The site on this target, a polymerase nucleotidyl transferase domain-containing protein from the Rhizobium/Agrobacterium group, poses a mixed chemical problem. A binder has to cover exposed hydrophobic side chains on a helix while accommodating nearby charges and the polar groups of an adjacent strand.

Target sequence: MTTRLDRRQVIERLRDDAEAVRSCGATSLYVYGSVARDEAVTTSDIDLFIDYDPASRFNAFDLIGIKLMLEKHLETPVDITTRDGLHPQLKASIEASAVRVF

Starting minibinder, 77 residues: MREILEKMISFLETHDMDDEEDIKELERLLTEFAKAYREEGGGDDDENIDLLLELLKEARETGDWPYFIQVLRMFKN

Modelled complex:
Amino acid sequence: MTTRLDRRQVIERLRDDAEAVRSCGATSLYVYGSVARDEAVTTSDIDLFIDYDPASRFNAFDLIGIKLMLEKHLETPVDITTRDGLHPQLKASIEASAVRVF
Amino acid sequence: MREILEKMISFLETHDMDDEEDIKELERLLTEFAKAYREEGGGDDDENIDLLLELLKEARETGDWPYFIQVLRMFKN
Repeated sequence: MTTRLDRRQVIERLRDDAEAVRSCGATSLYVYGSVARDEAVTTSDIDLFIDYDPASRFNAFDLIGIKLMLEKHLETPVDITTRDGLHPQLKASIEASAVRVF
Repeated sequence: MREILEKMISFLETHDMDDEEDIKELERLLTEFAKAYREEGGGDDDENIDLLLELLKEARETGDWPYFIQVLRMFKN
């Protein structure tokens, strides 16, 4: 039986990592996709996007670092991107349904 | 650095990544990319290579090559 992955529990665990995620350069963290719709199961990926300060030295290696750290903590695959990295055709709908973690 | 990045993306878009020869070529390109990135002032190439190889490992395990390509495209700015 596939167990649901509770949105509140996912957000709470992400908030436990908020300072670590900020220290890697993110200024915000959002969850979208099946977790945001509260439709995720334990086999679901966790879809995230972040903002960052464009004047900072934030780069894709920092993003990969955030991804791997969160996957280790959540023990679940995480697909993380930047707001600008969202697929253009889906960006508006993703932003409208996303849940802010911090 | 951009030339290597575009090589990697083209390679991923034209190959299924099903055989070990394709994986070895991608690993070679990733290493070359990380070294070029360091030469342009972008950080420690050993740490960057490790991050890219971990991302590759996940792509192989999950089959999510579109996400792998999406992350590579972020380097294009």

All structures and binding effects described here were computed, and none was measured.

In the starting model, the binder's third and fourth helices covered target Ala60, Phe61, Leu63, Ile64 and Leu68. Binder Glu58 paired with target Lys67, while binder Tyr67 and Gln70 hydrogen-bonded to the target strand. Each candidate was made from the best design so far and compared with it.

The first candidate combined L52G and Q70N, and computed binding fell sharply. Binder Leu52 had touched target Phe61, and binder Gln70 had hydrogen-bonded to target Thr81 and the Gly85 backbone. No reliable complex emerged. Glycine may have loosened the helix, or the shorter amide may have missed its partners.

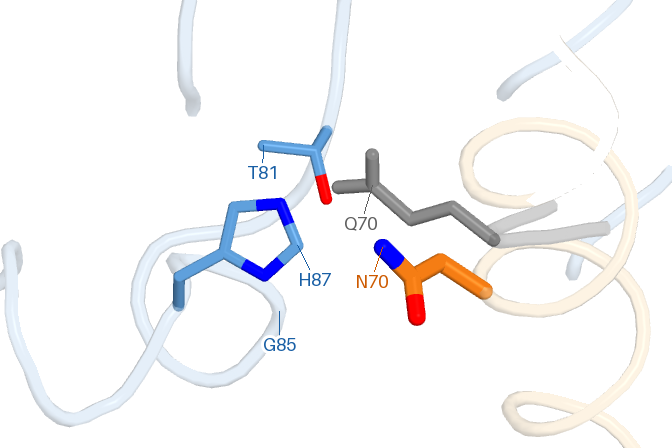
Q70N with target Thr81, Gly85 and His87, showing the old side chain in gray, the new one in orange and target residues in blue. Here and below, any dashes link polar atoms that lie close in one sampled model; the description keeps to bonds found in a majority of the models.

With E58R and V71I, predicted binding was about the same. On the third helix, Arg58 traded the salt bridge to target Lys67 for one to Glu71 and touched Leu68. On the fourth, Ile71 met target Ile64 as valine had. The pair was not kept.

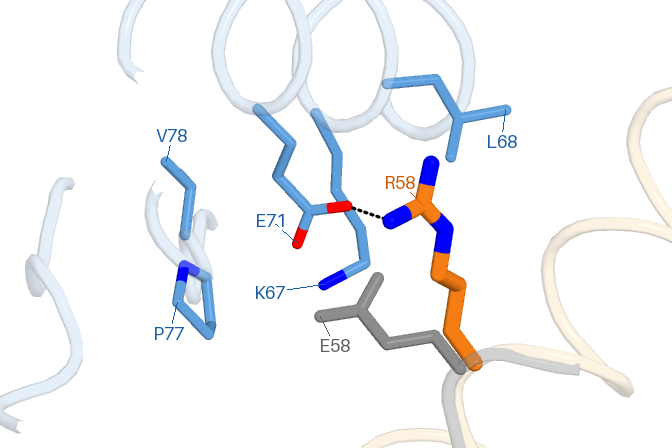
E58R with target Lys67, Leu68 and Glu71.

Y37F, on the second helix, also left computed binding level. Removing the hydroxyl cost a hydrogen bond to target Asn59, but the ring lay against that residue and Phe61, suggesting that the bond contributed little.

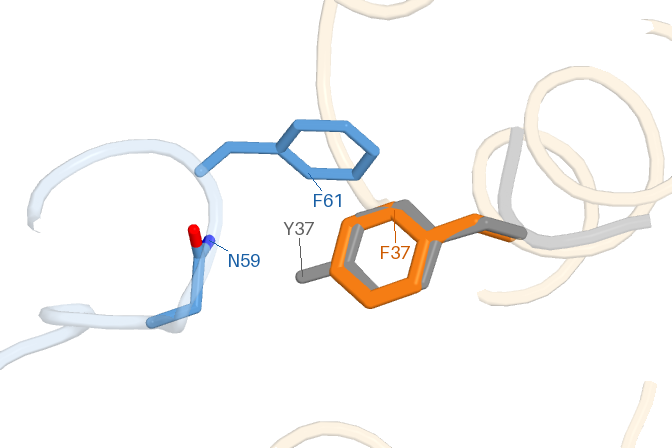
Y37F with target Asn59 and Phe61.

The candidate carrying L51F and F75L was predicted to bind far worse. Binder Leu51 had rested against target Phe61 and Ile64, and binder Phe75 against target Ala60 and Phe61. Reshaping both hydrophobic contacts left no dependable binding mode, and the effects could not be separated.

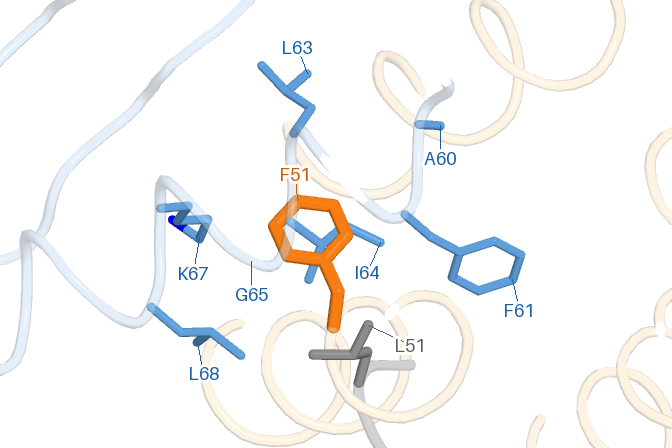
L51F laid onto the earlier design's pose, with target Phe61, Ile64 and their neighbors.

Computed binding dropped steeply with E58K and M74F. Binder Glu58 had paired with target Lys67, and binder Met74 had nestled among target Ala60, Leu63 and Thr82. Charge repulsion or a rigid ring replacing a flexible chain could have been responsible, but the complex was too uncertain to tell.

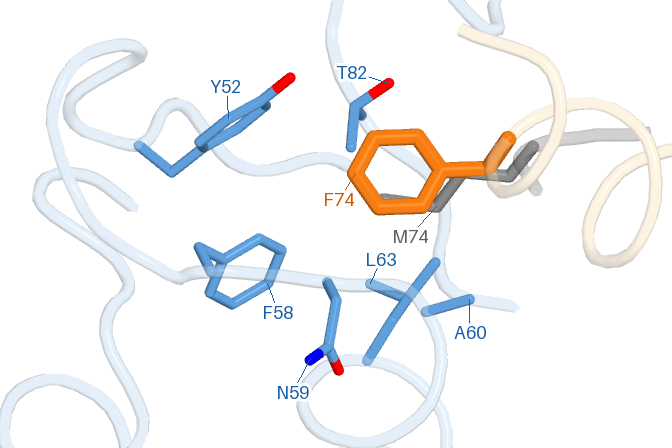
M74F with target Phe58, Ala60, Leu63 and Thr82.

E58D with F75Y likewise sent computed binding far down. The first mutation shortened the acid that had reached target Lys67, and the second added a hydroxyl to the ring that had lain by target Ala60 and Phe61. Burying that hydroxyl might have been costly, although no trustworthy structure was available to check.

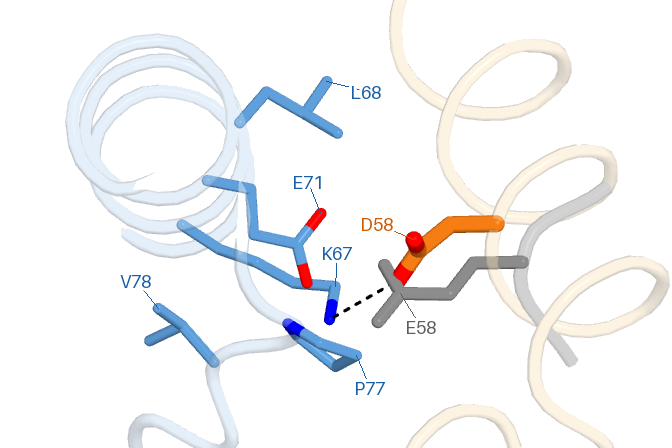
E58D with target Lys67, Leu68 and Glu71.

E13Q made no appreciable difference to predicted binding. This position on the binder's first helix had no persistent contact with the target as either acid or amide.

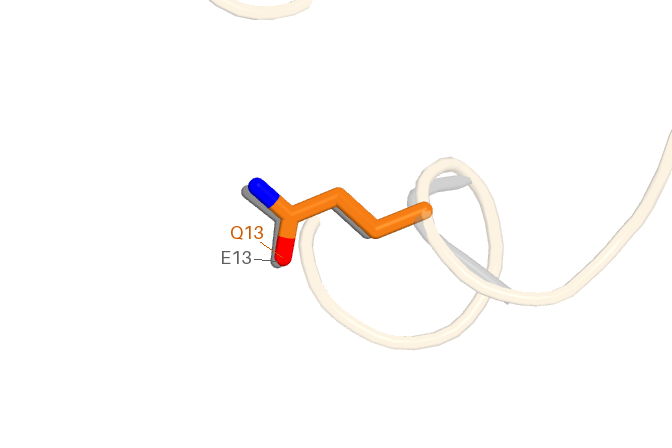
E13Q, with no target residue close enough to draw.

The D64Q candidate was predicted to bind worse. Asp64, in a binder loop, had sat near the like charges of target Asp45 and Asp79, whereas glutamine was neutral and hydrogen-bonded to Asp45. That exchange looked favorable, so the contacts did not explain the decline.

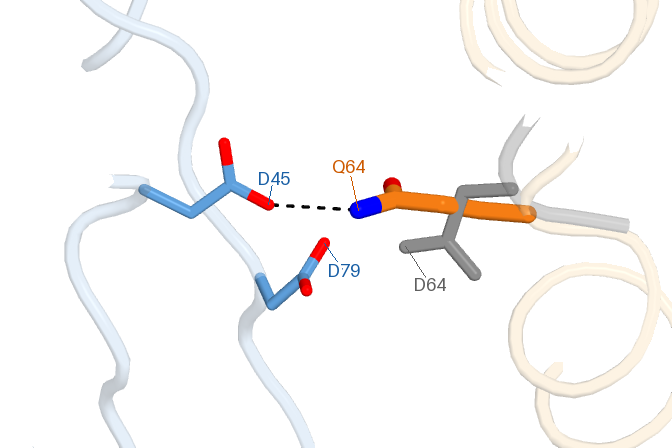
D64Q with target Asp45 and Asp79.

Pairing E58N with D64E lowered computed binding greatly. Binder Asn58 lacked the charge for the former salt bridge to target Lys67, and binder Glu64 lengthened an acid that had been near target Asp45 and Asp79. The binder could not be placed reliably, leaving the cause open.

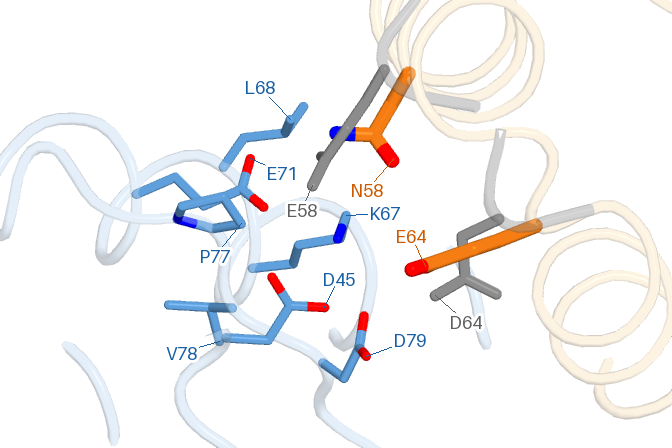
E58N and D64E with target Asp45, Lys67, Glu71 and Asp79.

L51Y alone produced a large fall in computed binding. Leucine had fitted against target Phe61 and Ile64, and tyrosine gave no credible complex. Together with the earlier candidate containing L51F, this suggested that an aromatic ring was too bulky here.

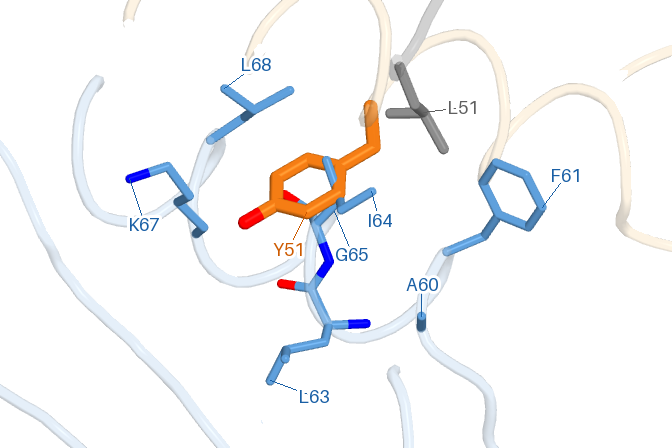
L51Y laid onto the earlier design's pose, with target Phe61, Ile64 and their neighbors.

After F75V, predicted binding was essentially unchanged. Valine still reached target Ala60 and Phe61, although binder Tyr37 lost its hydrogen bond to target Asn59. A smaller hydrophobic side chain apparently sufficed at position 75. The starting sequence remained the best design so far.

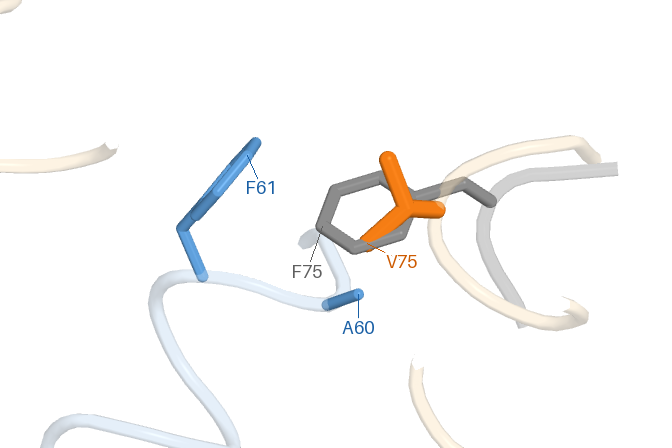
F75V with target Ala60 and Phe61.

With A59M and V71I, computed binding went up. Position 59, on the third helix, made no lasting target contact before or after, while binder Ile71 kept valine's contact with target Ile64. Isoleucine's extra carbon may have improved the fit, or methionine may have supported the binder's fold. Neither was tested alone, and V71I had brought no gain alongside E58R. Both mutations were carried forward.

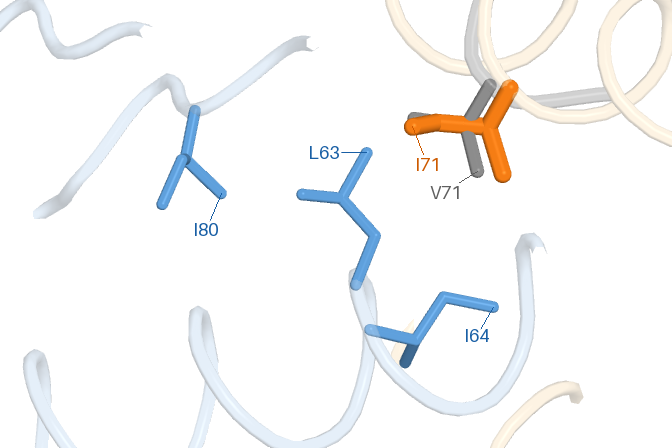
V71I with target Leu63, Ile64 and Ile80.

Adding L51E and E54Y gave a candidate predicted to bind worse. Binder Glu51 still touched target Ile64 but lost Phe61, while binder Tyr54 leaned on target Leu68, which glutamate had only grazed. Placing a charge against the hydrophobic patch plausibly outweighed the added contact.

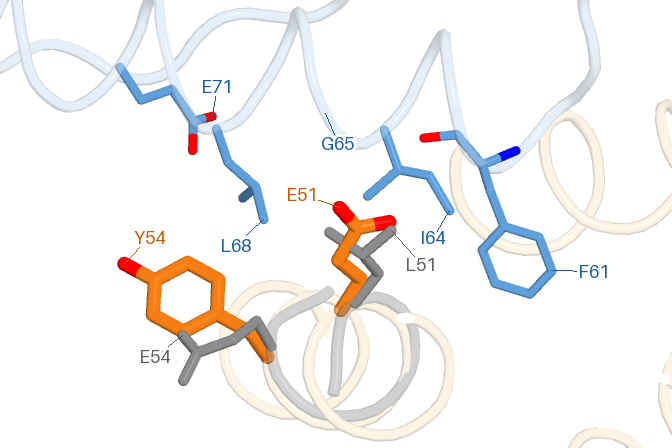
L51E and E54Y with target Phe61, Ile64 and Leu68.

Computed binding also went down with L55D and F75L. Binder Leu55 had touched target Ile64 and Lys67; aspartate stayed against the former and formed a salt bridge with the latter. Binder Leu75 retained target Ala60 and Phe61. Elsewhere the fourth helix gained contacts with target Phe58, Leu63 and Thr81 and lost one with Asp79, while binder Leu51 and Leu52 both lost target Phe61. The salt bridge may not have repaid that lost hydrophobic coverage, though neither mutation was isolated.

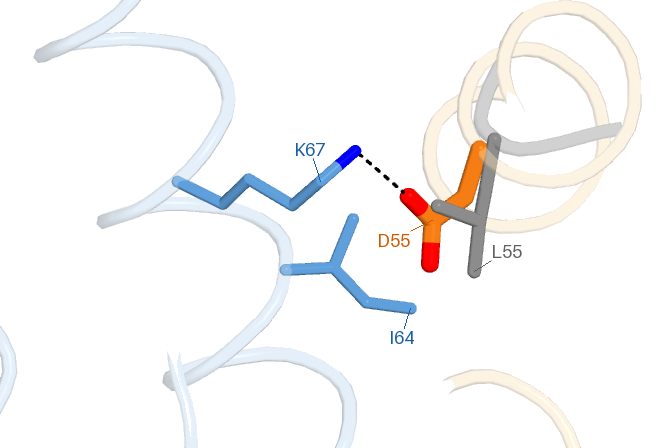
L55D with target Ile64 and Lys67.

The candidate with E13Q and Q70Y was predicted to bind better. Binder Gln70 had hydrogen-bonded to target Thr81 and the Gly85 backbone. Tyrosine instead lay against target Leu63, Thr81 and Gly85 and hydrogen-bonded to both the side chain and backbone of Thr82, while binder Tyr67 lost contact with target Asp79. Position 13 still made no steady contact, and E13Q alone had been neutral, so the gain probably came from tyrosine's combination of a broad ring and a polar tip. Both mutations joined the best design so far.

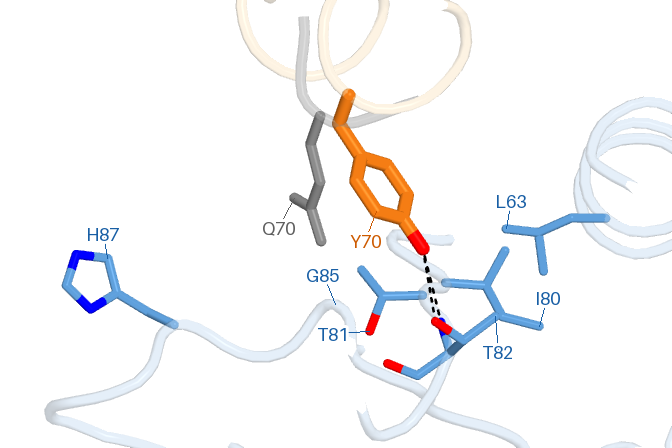
Q70Y with target Leu63, Thr81, Thr82 and Gly85.

Y37H brought computed binding down. Histidine still touched target Phe61 but lost the hydrogen bond to Asn59. Since phenylalanine had given up that bond without penalty, the smaller, more polar ring was the likelier cause.

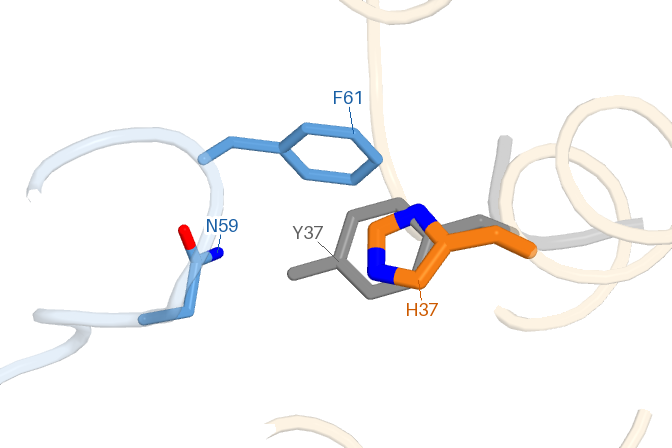
Y37H with target Asn59 and Phe61.

Predicted binding held steady with L26M. Neither side chain at this second-helix position engaged the target consistently, and leucine was retained.

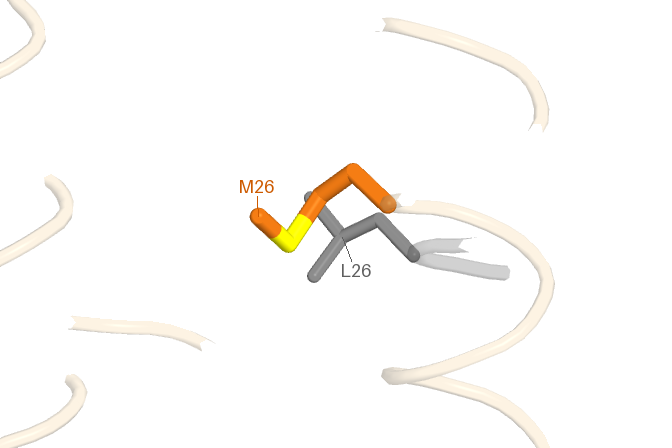
L26M, with no target residue close enough to draw.

G41E raised computed binding and was kept. Neither glycine nor glutamate made a stable target contact, so the interface offered no explanation. Glutamate favors helices more than glycine does and may have steadied the binder's second helix.

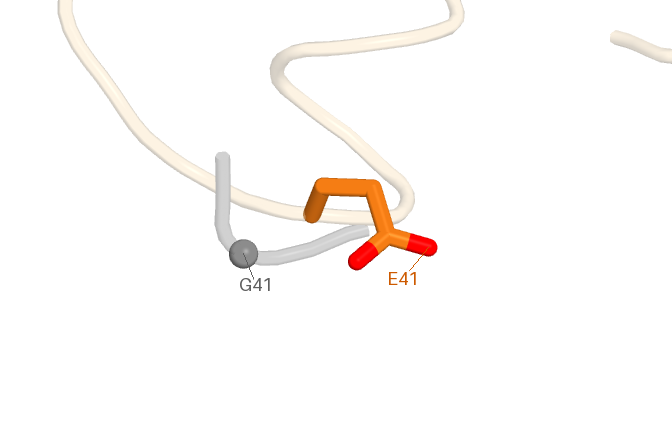
G41E, with no target residue close enough to draw.

That candidate was the best overall, carrying E13Q, G41E, A59M, Q70Y and V71I. It was predicted to bind far better than the starting design, with a confidently modelled interface.

Final sequence: MREILEKMISFLQTHDMDDEEDIKELERLLTEFAKAYREEEGGDDDENIDLLLELLKEMRETGDWPYFIYILRMFKN

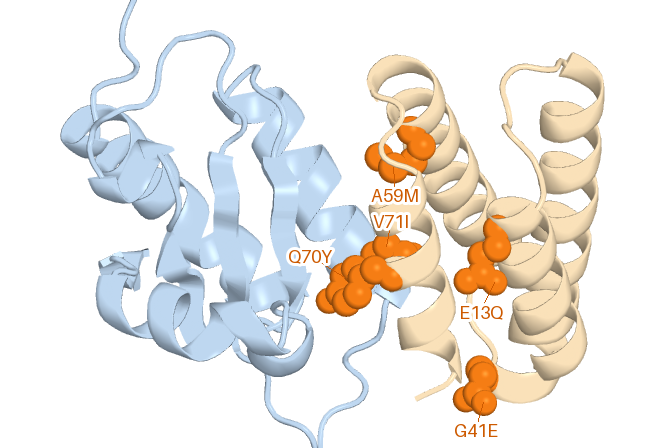
The final complex, with the target in pale blue, the binder in pale orange and side chains that differ from the start as orange spheres.

Overall, the predictions favored close hydrophobic coverage of target Ala60, Phe61, Leu63 and Ile64, supplied by binder Leu51, Leu52, Leu55, Ile71, Met74 and Phe75. Position 75 also accepted valine, and position 37, beside target Phe61, accepted tyrosine or phenylalanine. Along the target strand they favored tyrosine at binder position 70, bonded to target Thr82. Binder Tyr67, bonded to the target Ile80 backbone, and binder Asn48, against target Phe61, were never varied. At the charged rim, position 58 was compatible with a long side chain forming a salt bridge, either glutamate to target Lys67 or, alongside V71I, arginine to target Glu71. Away from the interface, glutamate was preferred to glycine at 41.

The predictions argued against tyrosine at binder position 51, histidine at 37 and glutamine at 64. With less certainty, because the mutations came in pairs, they also disfavored phenylalanine at 51, acids at 51 or 55, glycine at 52, phenylalanine at 74 and tyrosine at 75.